Binder variants against 60S ribosomal protein L38 from Pentapetalae

Target sequence: MPKQIHEIKDFLLTARRKDARSVKIKRSKDAVKFKVRCSKYLYTLCVFDTEKADKLKQSLPPGLSVQDL

Starting minibinder: SRRRRMRAIKRAARDIAFFILSTMLPGMSDKEKDKVIDDIYDEVEVEIWEADDAGLSAEELYQRALGRMKEFLWRFIDRARQ

Predicted complex (target, then binder):
């Protein structure tokens, strides 16, 4: 079962983990979902502000595979 | 012009760096953030001008500048959060 993250800082910290492997970004009409795959769980952050979502995508730590769905 | 293009790339990459610092280190003043970002950009600036000389597109220059800045920036954040 995926786990939810509620703040951008916590998502970035999760994406910084050594076991973070990839991030998938899914855009919908009302929100942009960022999903970081770690060894045990898939962590999801939902961002409702498109400008903030664009900045978050560009802020992701280096070394991650990032895919827009 | 070349100078205008390079200034725009610098501004865009610094905007993301400022967002990262504001998010991860909310106790830093704007002056402290600007100082850190200036120091980091100075470390990568020559590489970006050399890439421009080699004919890289504006998008490629931006991604290189941002990527290089993020390498330094995330190491800085890691140390500051110890």
């Amino acid at each position: 079962m995926p786990k939810q993250i509620h703040e951008i800082k916590d998502f970035l910290l999760t994406a910084r983990r050594k076991d973070a492997r990839s991030v998938k970004i899914k855009r919908s009409k009302d929100a942009v979902k960022f999903k970081v795959r770690c060894s045990k769980y898939l962590y999801t952050l939902c961002v409702f502000d498109t400008e903030k979502a664009d900045k978050l995508k560009q802020s992701l730590p280096p070394g991650l595979s990032v895919q827009d769905l | 012009s070349r100078r205008r293009r390079m200034r725009a790339i610098k501004r865009a990459a610094r905007d993301i760096a400022f967002f990262i610092l504001s998010t991860m280190l909310p106790g830093m003043s704007d002056k402290e953030k600007d100082k850190v970002i200036d120091d980091i950009y100075d470390e990568v600036e020559v590489e970006i001008w050399e890439a421009d000389d080699a004919g890289l597109s504006a998008e490629e220059l931006y991604q290189r500048a941002l990527g290089r800045m993020k390498e330094f920036l995330w190491r800085f954040i890691d140390r500051a959060r110890q």

All structures and binding outcomes described here were predicted by computer, and none was measured.

Variant 1. The short version for W74D with R81L: predicted binding was far worse than for the parent, here the starting design. Binder W74 had rested against target L12, R16, P61 and P62, whereas aspartate offered only a salt bridge to R16. Binder R81 had touched target L13 and sat near the like-charged K9; leucine removed that charge but only grazed L13. Loss of the broad tryptophan ring was a plausible cause, although the mutations were not separated. Neither was kept.

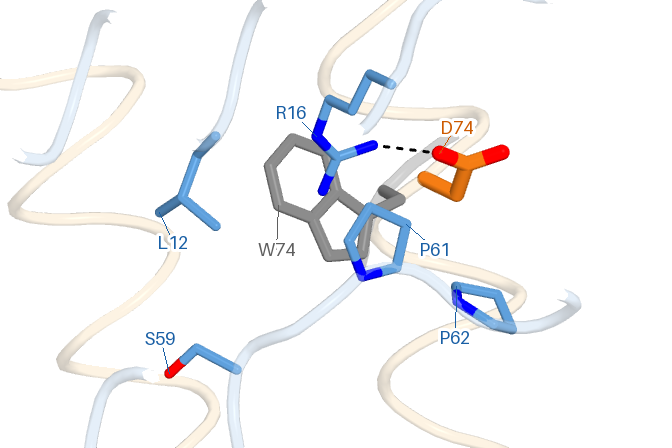
W74D beside target L12, R16, P61 and P62, with the old side chain gray, the new one orange and target residues blue. The close-ups each come from a single predicted structure, whose polar contacts are dashed; the description keeps to bonds found in a majority of the models.

Variant 2. Taken as a pair, I16T and D78E appeared to disfavor modelled binding strongly, and both were dropped. In the parent, I16 on helix 1 lay against target K55 and Q58, while D78 on helix 3 formed a salt bridge with target R16. The variant could not be placed reliably. Threonine may have supplied too little nonpolar surface, or the longer glutamate may have misplaced its charge.

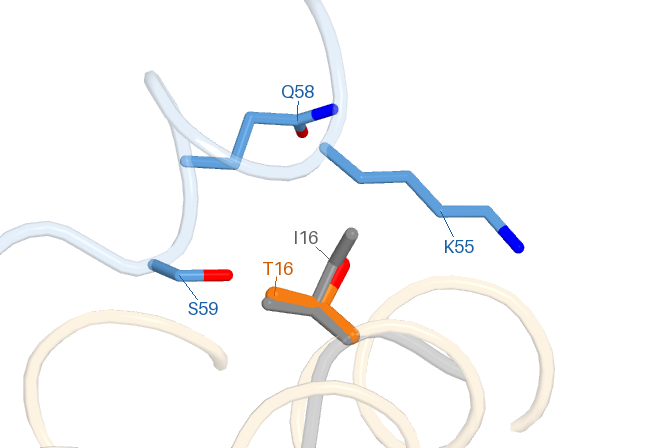
I16T laid onto the parent's pose, near target K55, Q58 and S59.

Variant 3. With the parent as the baseline, I16L plus W74M lowered predicted affinity. The binder adopted a different pose, in which neither new side chain touched the target consistently, giving up contacts around target K55 and R16. Both replacements were hydrophobic, which suggested that shape mattered as well as oiliness at one or both positions. The parent was retained.

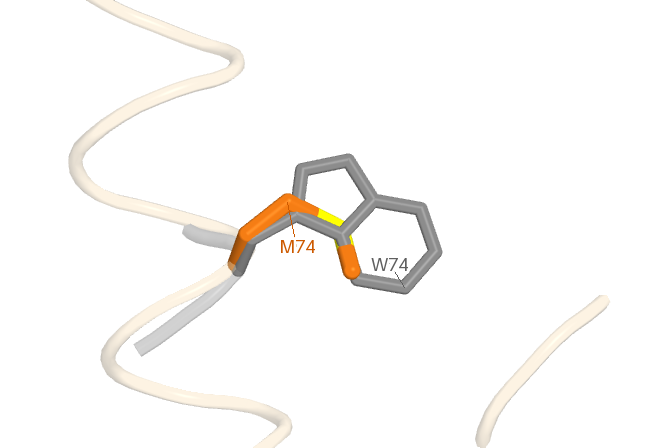
W74M, with the parent laid onto the new pose and no target residue close enough to draw.

Variant 4. Upon F19S and M24W, the complex was predicted to form far less readily, so the parent stayed. Binder F19 had covered target K52, K55 and S59, and binder M24 had nestled among target K9, L12 and L13. No dependable pose emerged. Serine removed a ring suited to the hydrocarbon stems of lysines, while tryptophan may have been too bulky for the site of a flexible methionine.

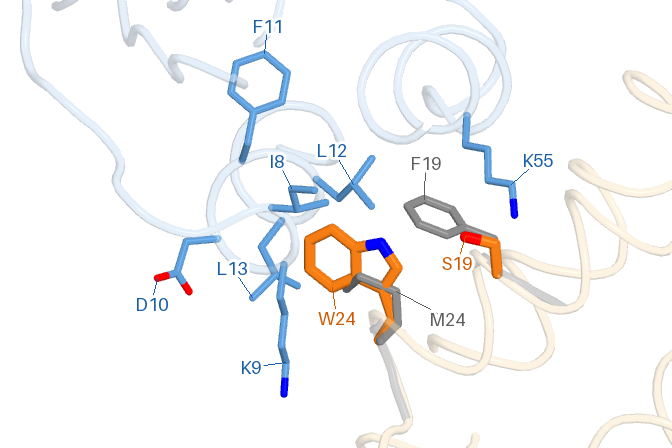
F19S and M24W laid onto the parent's pose, with target residues including I8, K9, L12, L13 and K55.

Variant 5. The variant carrying I16T and D34F was predicted to engage the target far less strongly than the parent did, and was discarded. Its placement was uncertain. Binder D34, on helix 2, had no stable target contact to lose. A repeated setback with I16T cast suspicion on weaker packing against target K55 and Q58, although an indirect effect of the new phenylalanine remained possible.

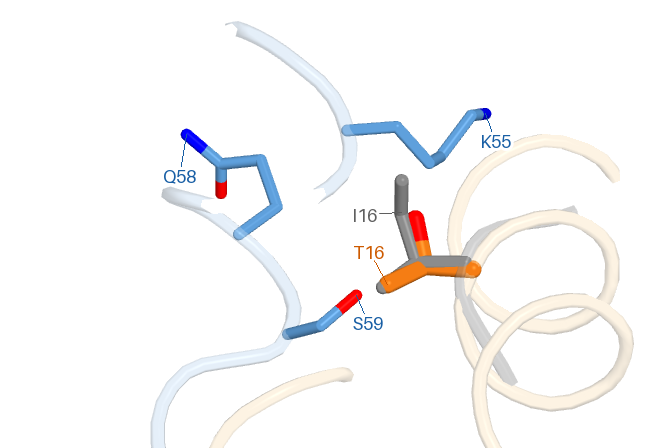
I16T with target K55, Q58 and S59.

Variant 6. In short, M24Q with Y62L gave far worse predicted binding, and neither was adopted. The bound arrangement was unresolved, leaving only the old contacts as a guide. Glutamine put a polar amide where methionine had met target K9, L12 and L13. Leucine lacked the hydroxyl through which binder Y62 could hydrogen-bond to target Q58. Either change could have been costly.

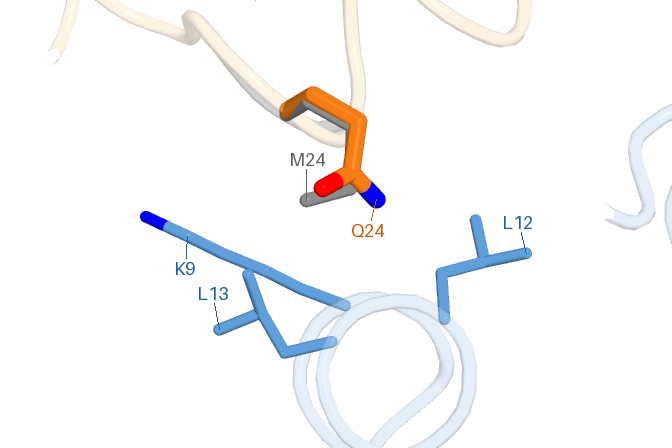
M24Q laid onto the parent's pose, beside target K9, L12 and L13.

Variant 7. Taken together, W74D and D78Q appeared to disfavor computed binding heavily. Both parent residues had met target R16, the tryptophan by packing and the aspartate through a salt bridge. The variant had no trustworthy pose. Moving the negative charge to binder position 74 apparently could not replace that combination of ring and acid, and the parent stood.

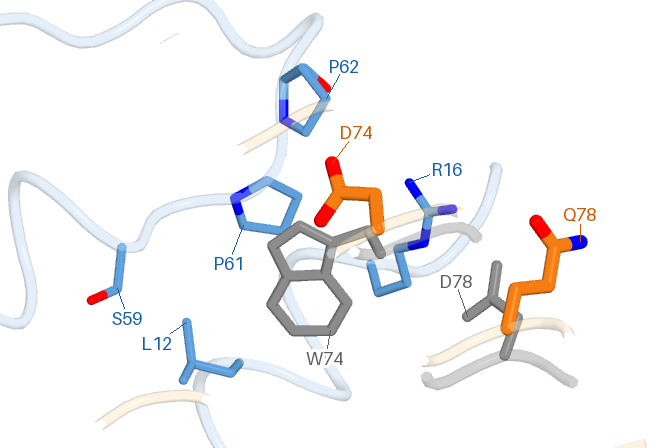
W74D and D78Q laid onto the parent's pose, near target L12, R16, P61 and P62.

Variant 8. Relative to the parent, I16H plus L66S sharply lowered predicted affinity, and the pair was set aside. Binder I16 had leaned on target K55 and Q58, and binder L66 had just brushed Q58. Making both more polar may have stripped nonpolar cover from this stretch of target helix, but no reliable pose was available to check that inference.

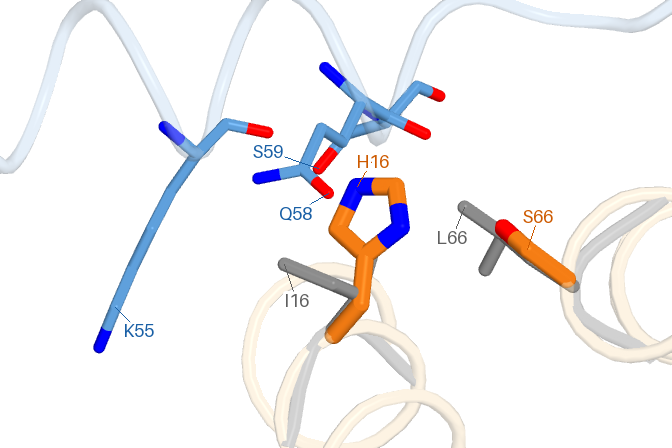
I16H and L66S laid onto the parent's pose, near target K55, Q58 and S59.

Variant 9. Upon M24L and D78E, the modelled complex formed far less readily, and the parent was kept. Although both mutations preserved chemical class, the binder found no convincing placement. Branched leucine may not have matched methionine's reach among target K9, L12 and L13. Alternatively, the extra methylene of glutamate, also present in variant 2, may have upset the pairing with target R16.

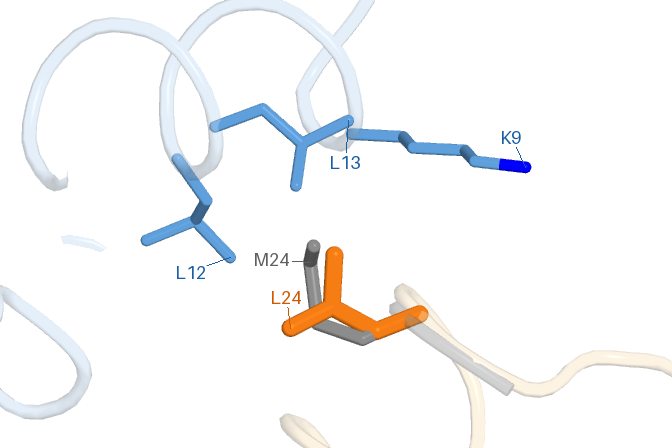
M24L with target K9, L12 and L13.

Variant 10. The variant with Y62W and R81E was predicted to engage the target less strongly than the parent did, and was not carried forward. Tryptophan reduced the hydrogen bond with target Q58 to a glancing touch. Glutamate reversed the charge near target K9 but scarcely reached it, and gave up target L13. Elsewhere, binder F19 gained target L56 and binder M24 gained a backbone hydrogen bond to target K9, while binder I16 lost target K55. The losses apparently outweighed the gains.

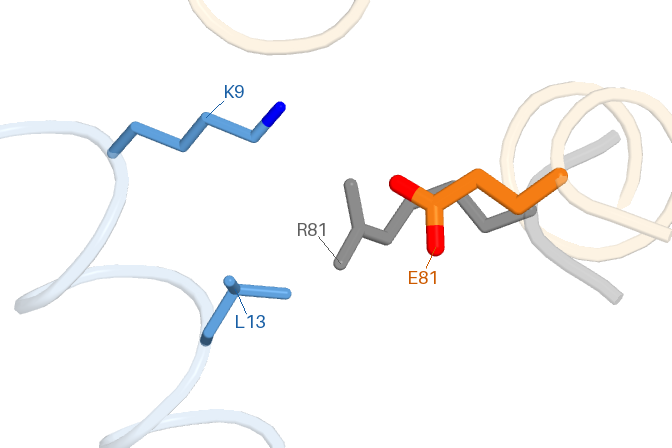
R81E with target K9 and L13.

Variant 11. The short version for T23I with I40A: predicted binding was better, and this variant became the parent. Binder I23 touched target I8 and K9, just as threonine had. Isoleucine kept the branched shape but replaced a hydroxyl with hydrocarbon, which plausibly suited the target's isoleucine and lysine stem. Binder position 40, on helix 2, made no lasting target contact before or after, although an indirect contribution could not be excluded.

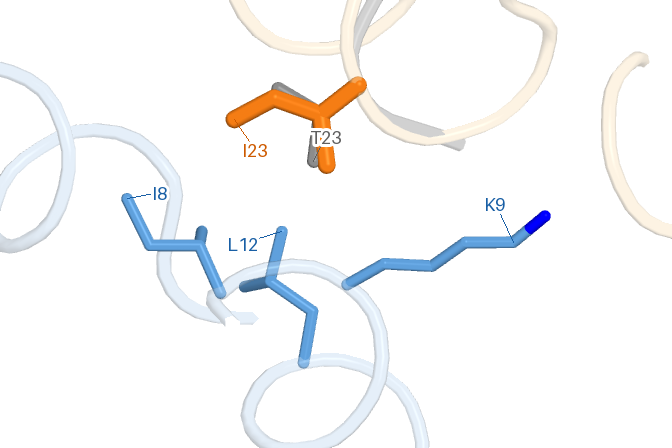
T23I with target I8, K9 and L12.

Variant 12. As a pair, I16L and F19L appeared to disfavor predicted binding strongly, and both were rejected. Binder L16 kept target Q58 but lost K55, while binder L19 kept target K55 but lost K52 and S59. Binder K70 also stopped packing against target S59. The leucines seemed unable to cover this target helix as isoleucine and a flat aromatic ring had.

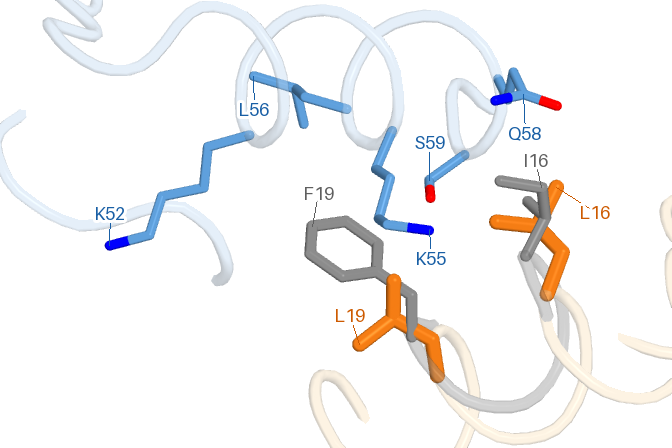
F19L and I16L with target K52, K55, L56, Q58 and S59.

Variant 13. With the parent as the baseline, A65L plus K70Y raised predicted affinity, and both passed into the new parent. Binder K70 had hydrogen-bonded to the backbone of target Q58 and L60 and touched S59. Tyrosine instead lay along the target loop of L60, P61 and P62, and binder W74 gained target L13. Aromatic rings often sit well against prolines. However, binder L65, despite having no consistent target contact, may have helped by supporting the fold.

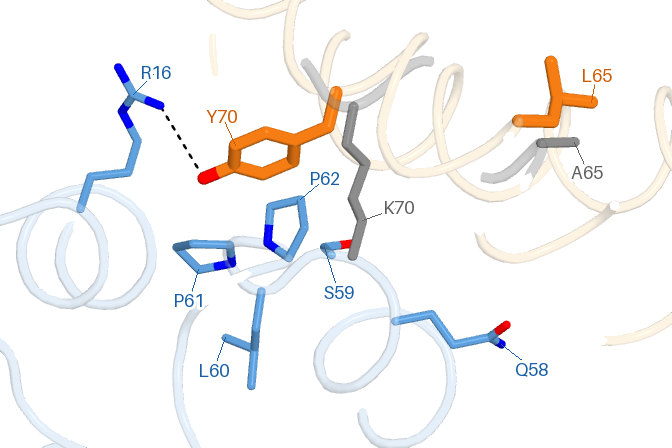
K70Y and A65L with target residues including Q58, L60, P61 and P62.

Variant 14. Upon I16V and D78P, the complex was expected to form far less readily, and the parent was unchanged. No credible pose was obtained. Valine shortened a side chain that had reached target K55, Q58 and S59 in this parent. Proline removed the acid that paired with target R16 and, lacking a backbone amide hydrogen, may also have distorted binder helix 3.

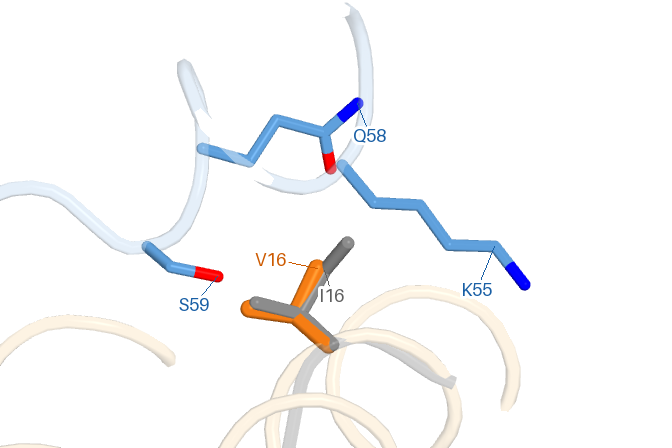
I16V with target K55, Q58 and S59.

Variant 15. The variant bearing M24Y and Y70F was computed to engage the target far less strongly than the parent did, and was dropped. Its pose remained in doubt. Phenylalanine preserved the ring that had met target L60, P61 and P62, so the likelier problem was a rigid tyrosine crowding target K9, L12 and L13. Every replacement of binder M24 so far had accompanied a large loss, though always alongside another mutation.

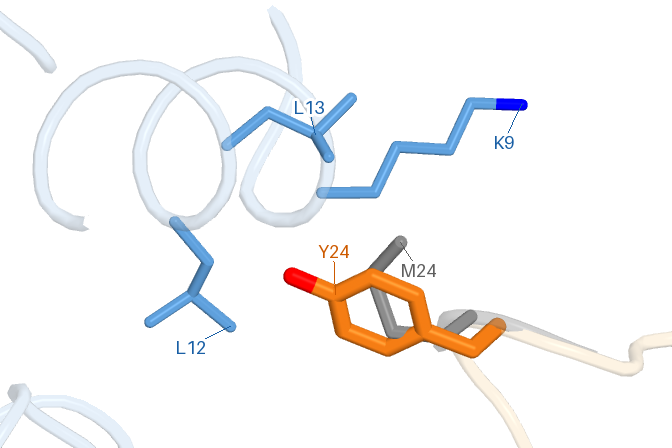
M24Y with target K9, L12 and L13.

Variant 16. In brief, F19S with R81I gave far worse predicted binding, and neither was retained. In this parent, F19 had spanned target I8, K52, K55, L56 and S59; serine merely skimmed K55 and S59. Binder I81 had no steady partner, giving up target L13. Binder I16 also lost target K55 and S59, and binder Y62 lost its hydrogen bond to target Q58, suggesting that the phenyl ring had helped to seat other side chains.

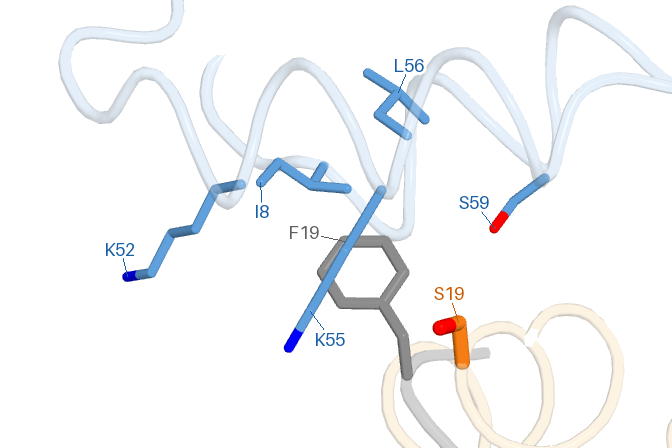
F19S with target I8, K52, K55, L56 and S59.

Variant 17. Taken together, Y70I and R81Q appeared roughly neutral for predicted binding, so the parent stayed. Binder I70 kept target P62 and traded L60 and P61 for S59. Glutamine removed the positive charge near target K9, touching it only lightly, and lost target L13. Either both binder positions were tolerant, or a gain at one offset a loss at the other.

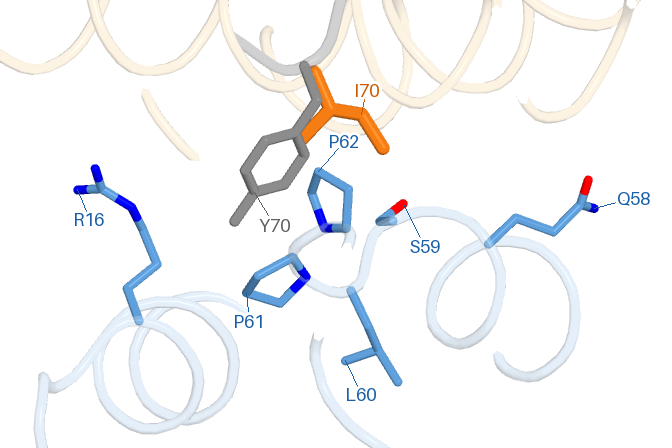
Y70I with target residues including S59, L60, P61 and P62.

Variant 19. Relative to the parent, Y70K plus R81L raised predicted affinity, and both were kept. The restored lysine left its ring's place on the target loop.

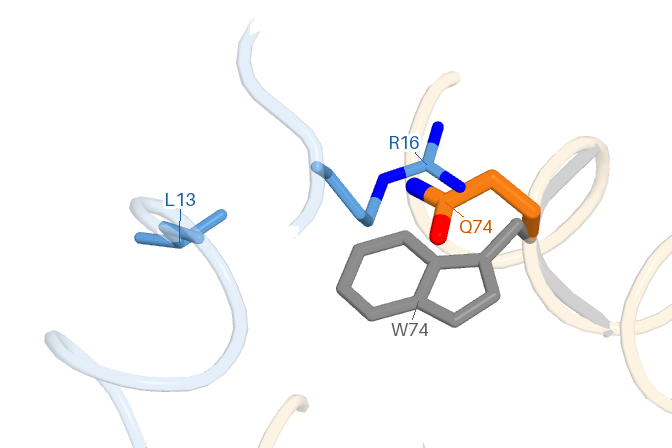
W74Q, from variant 18, laid onto the parent's pose beside target L13 and R16.

Variant 18. This variant preceded variant 19 and was built on the same parent, variant 13. Upon L66T and W74Q, the complex was predicted to form far less readily, and neither was kept. Binder L66 had rested on target Q58, and binder W74 on target L13 and R16. Smaller, polar side chains presumably weakened that packing, though no reliable pose emerged.

Variant 19, in detail. In place of tyrosine's packing along the loop, binder K70 again hydrogen-bonded to the backbone of target Q58 and L60 and touched S59. Binder L81 only grazed target L13 but plausibly relieved repulsion from target K9. Binder M24 gained a backbone hydrogen bond to target K9, binder E71 reached target P62, and binder W74 regained target L12. Meanwhile, binder I16, F19 and I23 lost target S59, L56 and L12, respectively. Neither mutation could be credited alone.

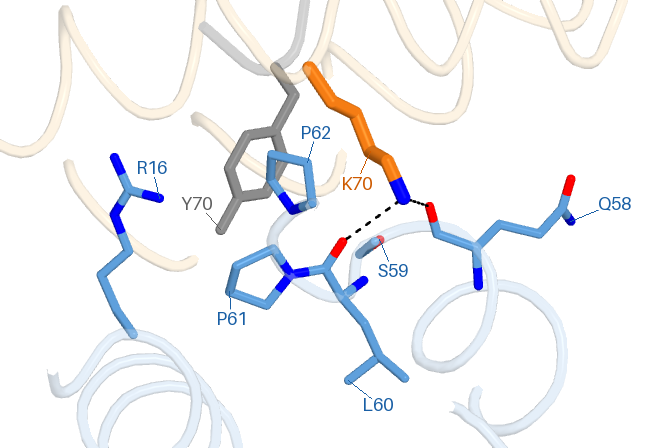
Y70K with target residues including Q58, S59, L60, P61 and P62.

Variant 19 was the best overall, with far better predicted binding than the start, from which it differed by T23I, I40A, A65L and R81L.

Final sequence: SRRRRMRAIKRAARDIAFFILSIMLPGMSDKEKDKVIDDAYDEVEVEIWEADDAGLSAEELYQRLLGRMKEFLWRFIDRALQ

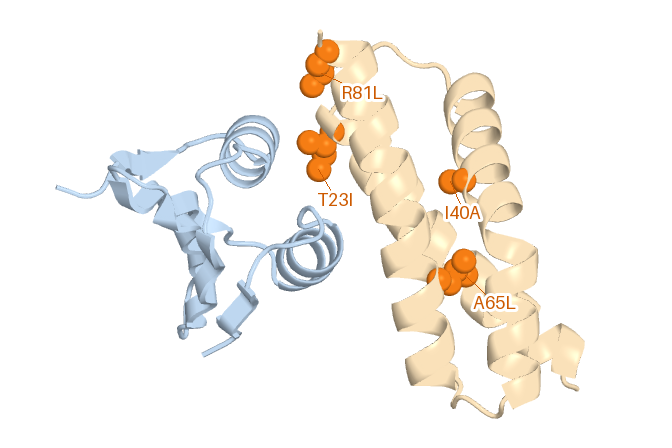
The final complex, with the target pale blue, the binder pale orange and side chains that differ from the start as orange spheres.

On binder helix 1, the predictions favored precisely shaped nonpolar side chains: I16, F19 and I20 along the target stretch from K52 to S59, isoleucine at position 23 against target I8 and K9, and flexible M24 among target K9, L12 and L13. On helix 3, they favored Y62 hydrogen-bonding to target Q58, the broad W74 ring between target L12, R16 and the loop prolines, and D78 pairing with target R16. Binder position 70 accommodated lysine, tyrosine or isoleucine, and the best design had an uncharged leucine at position 81.

The predictions disfavored variants that shrank binder F19 or W74, replaced I16, M24 or D78 even conservatively, or removed Y62. Because mutations came in pairs, each of these preferences remained an inference.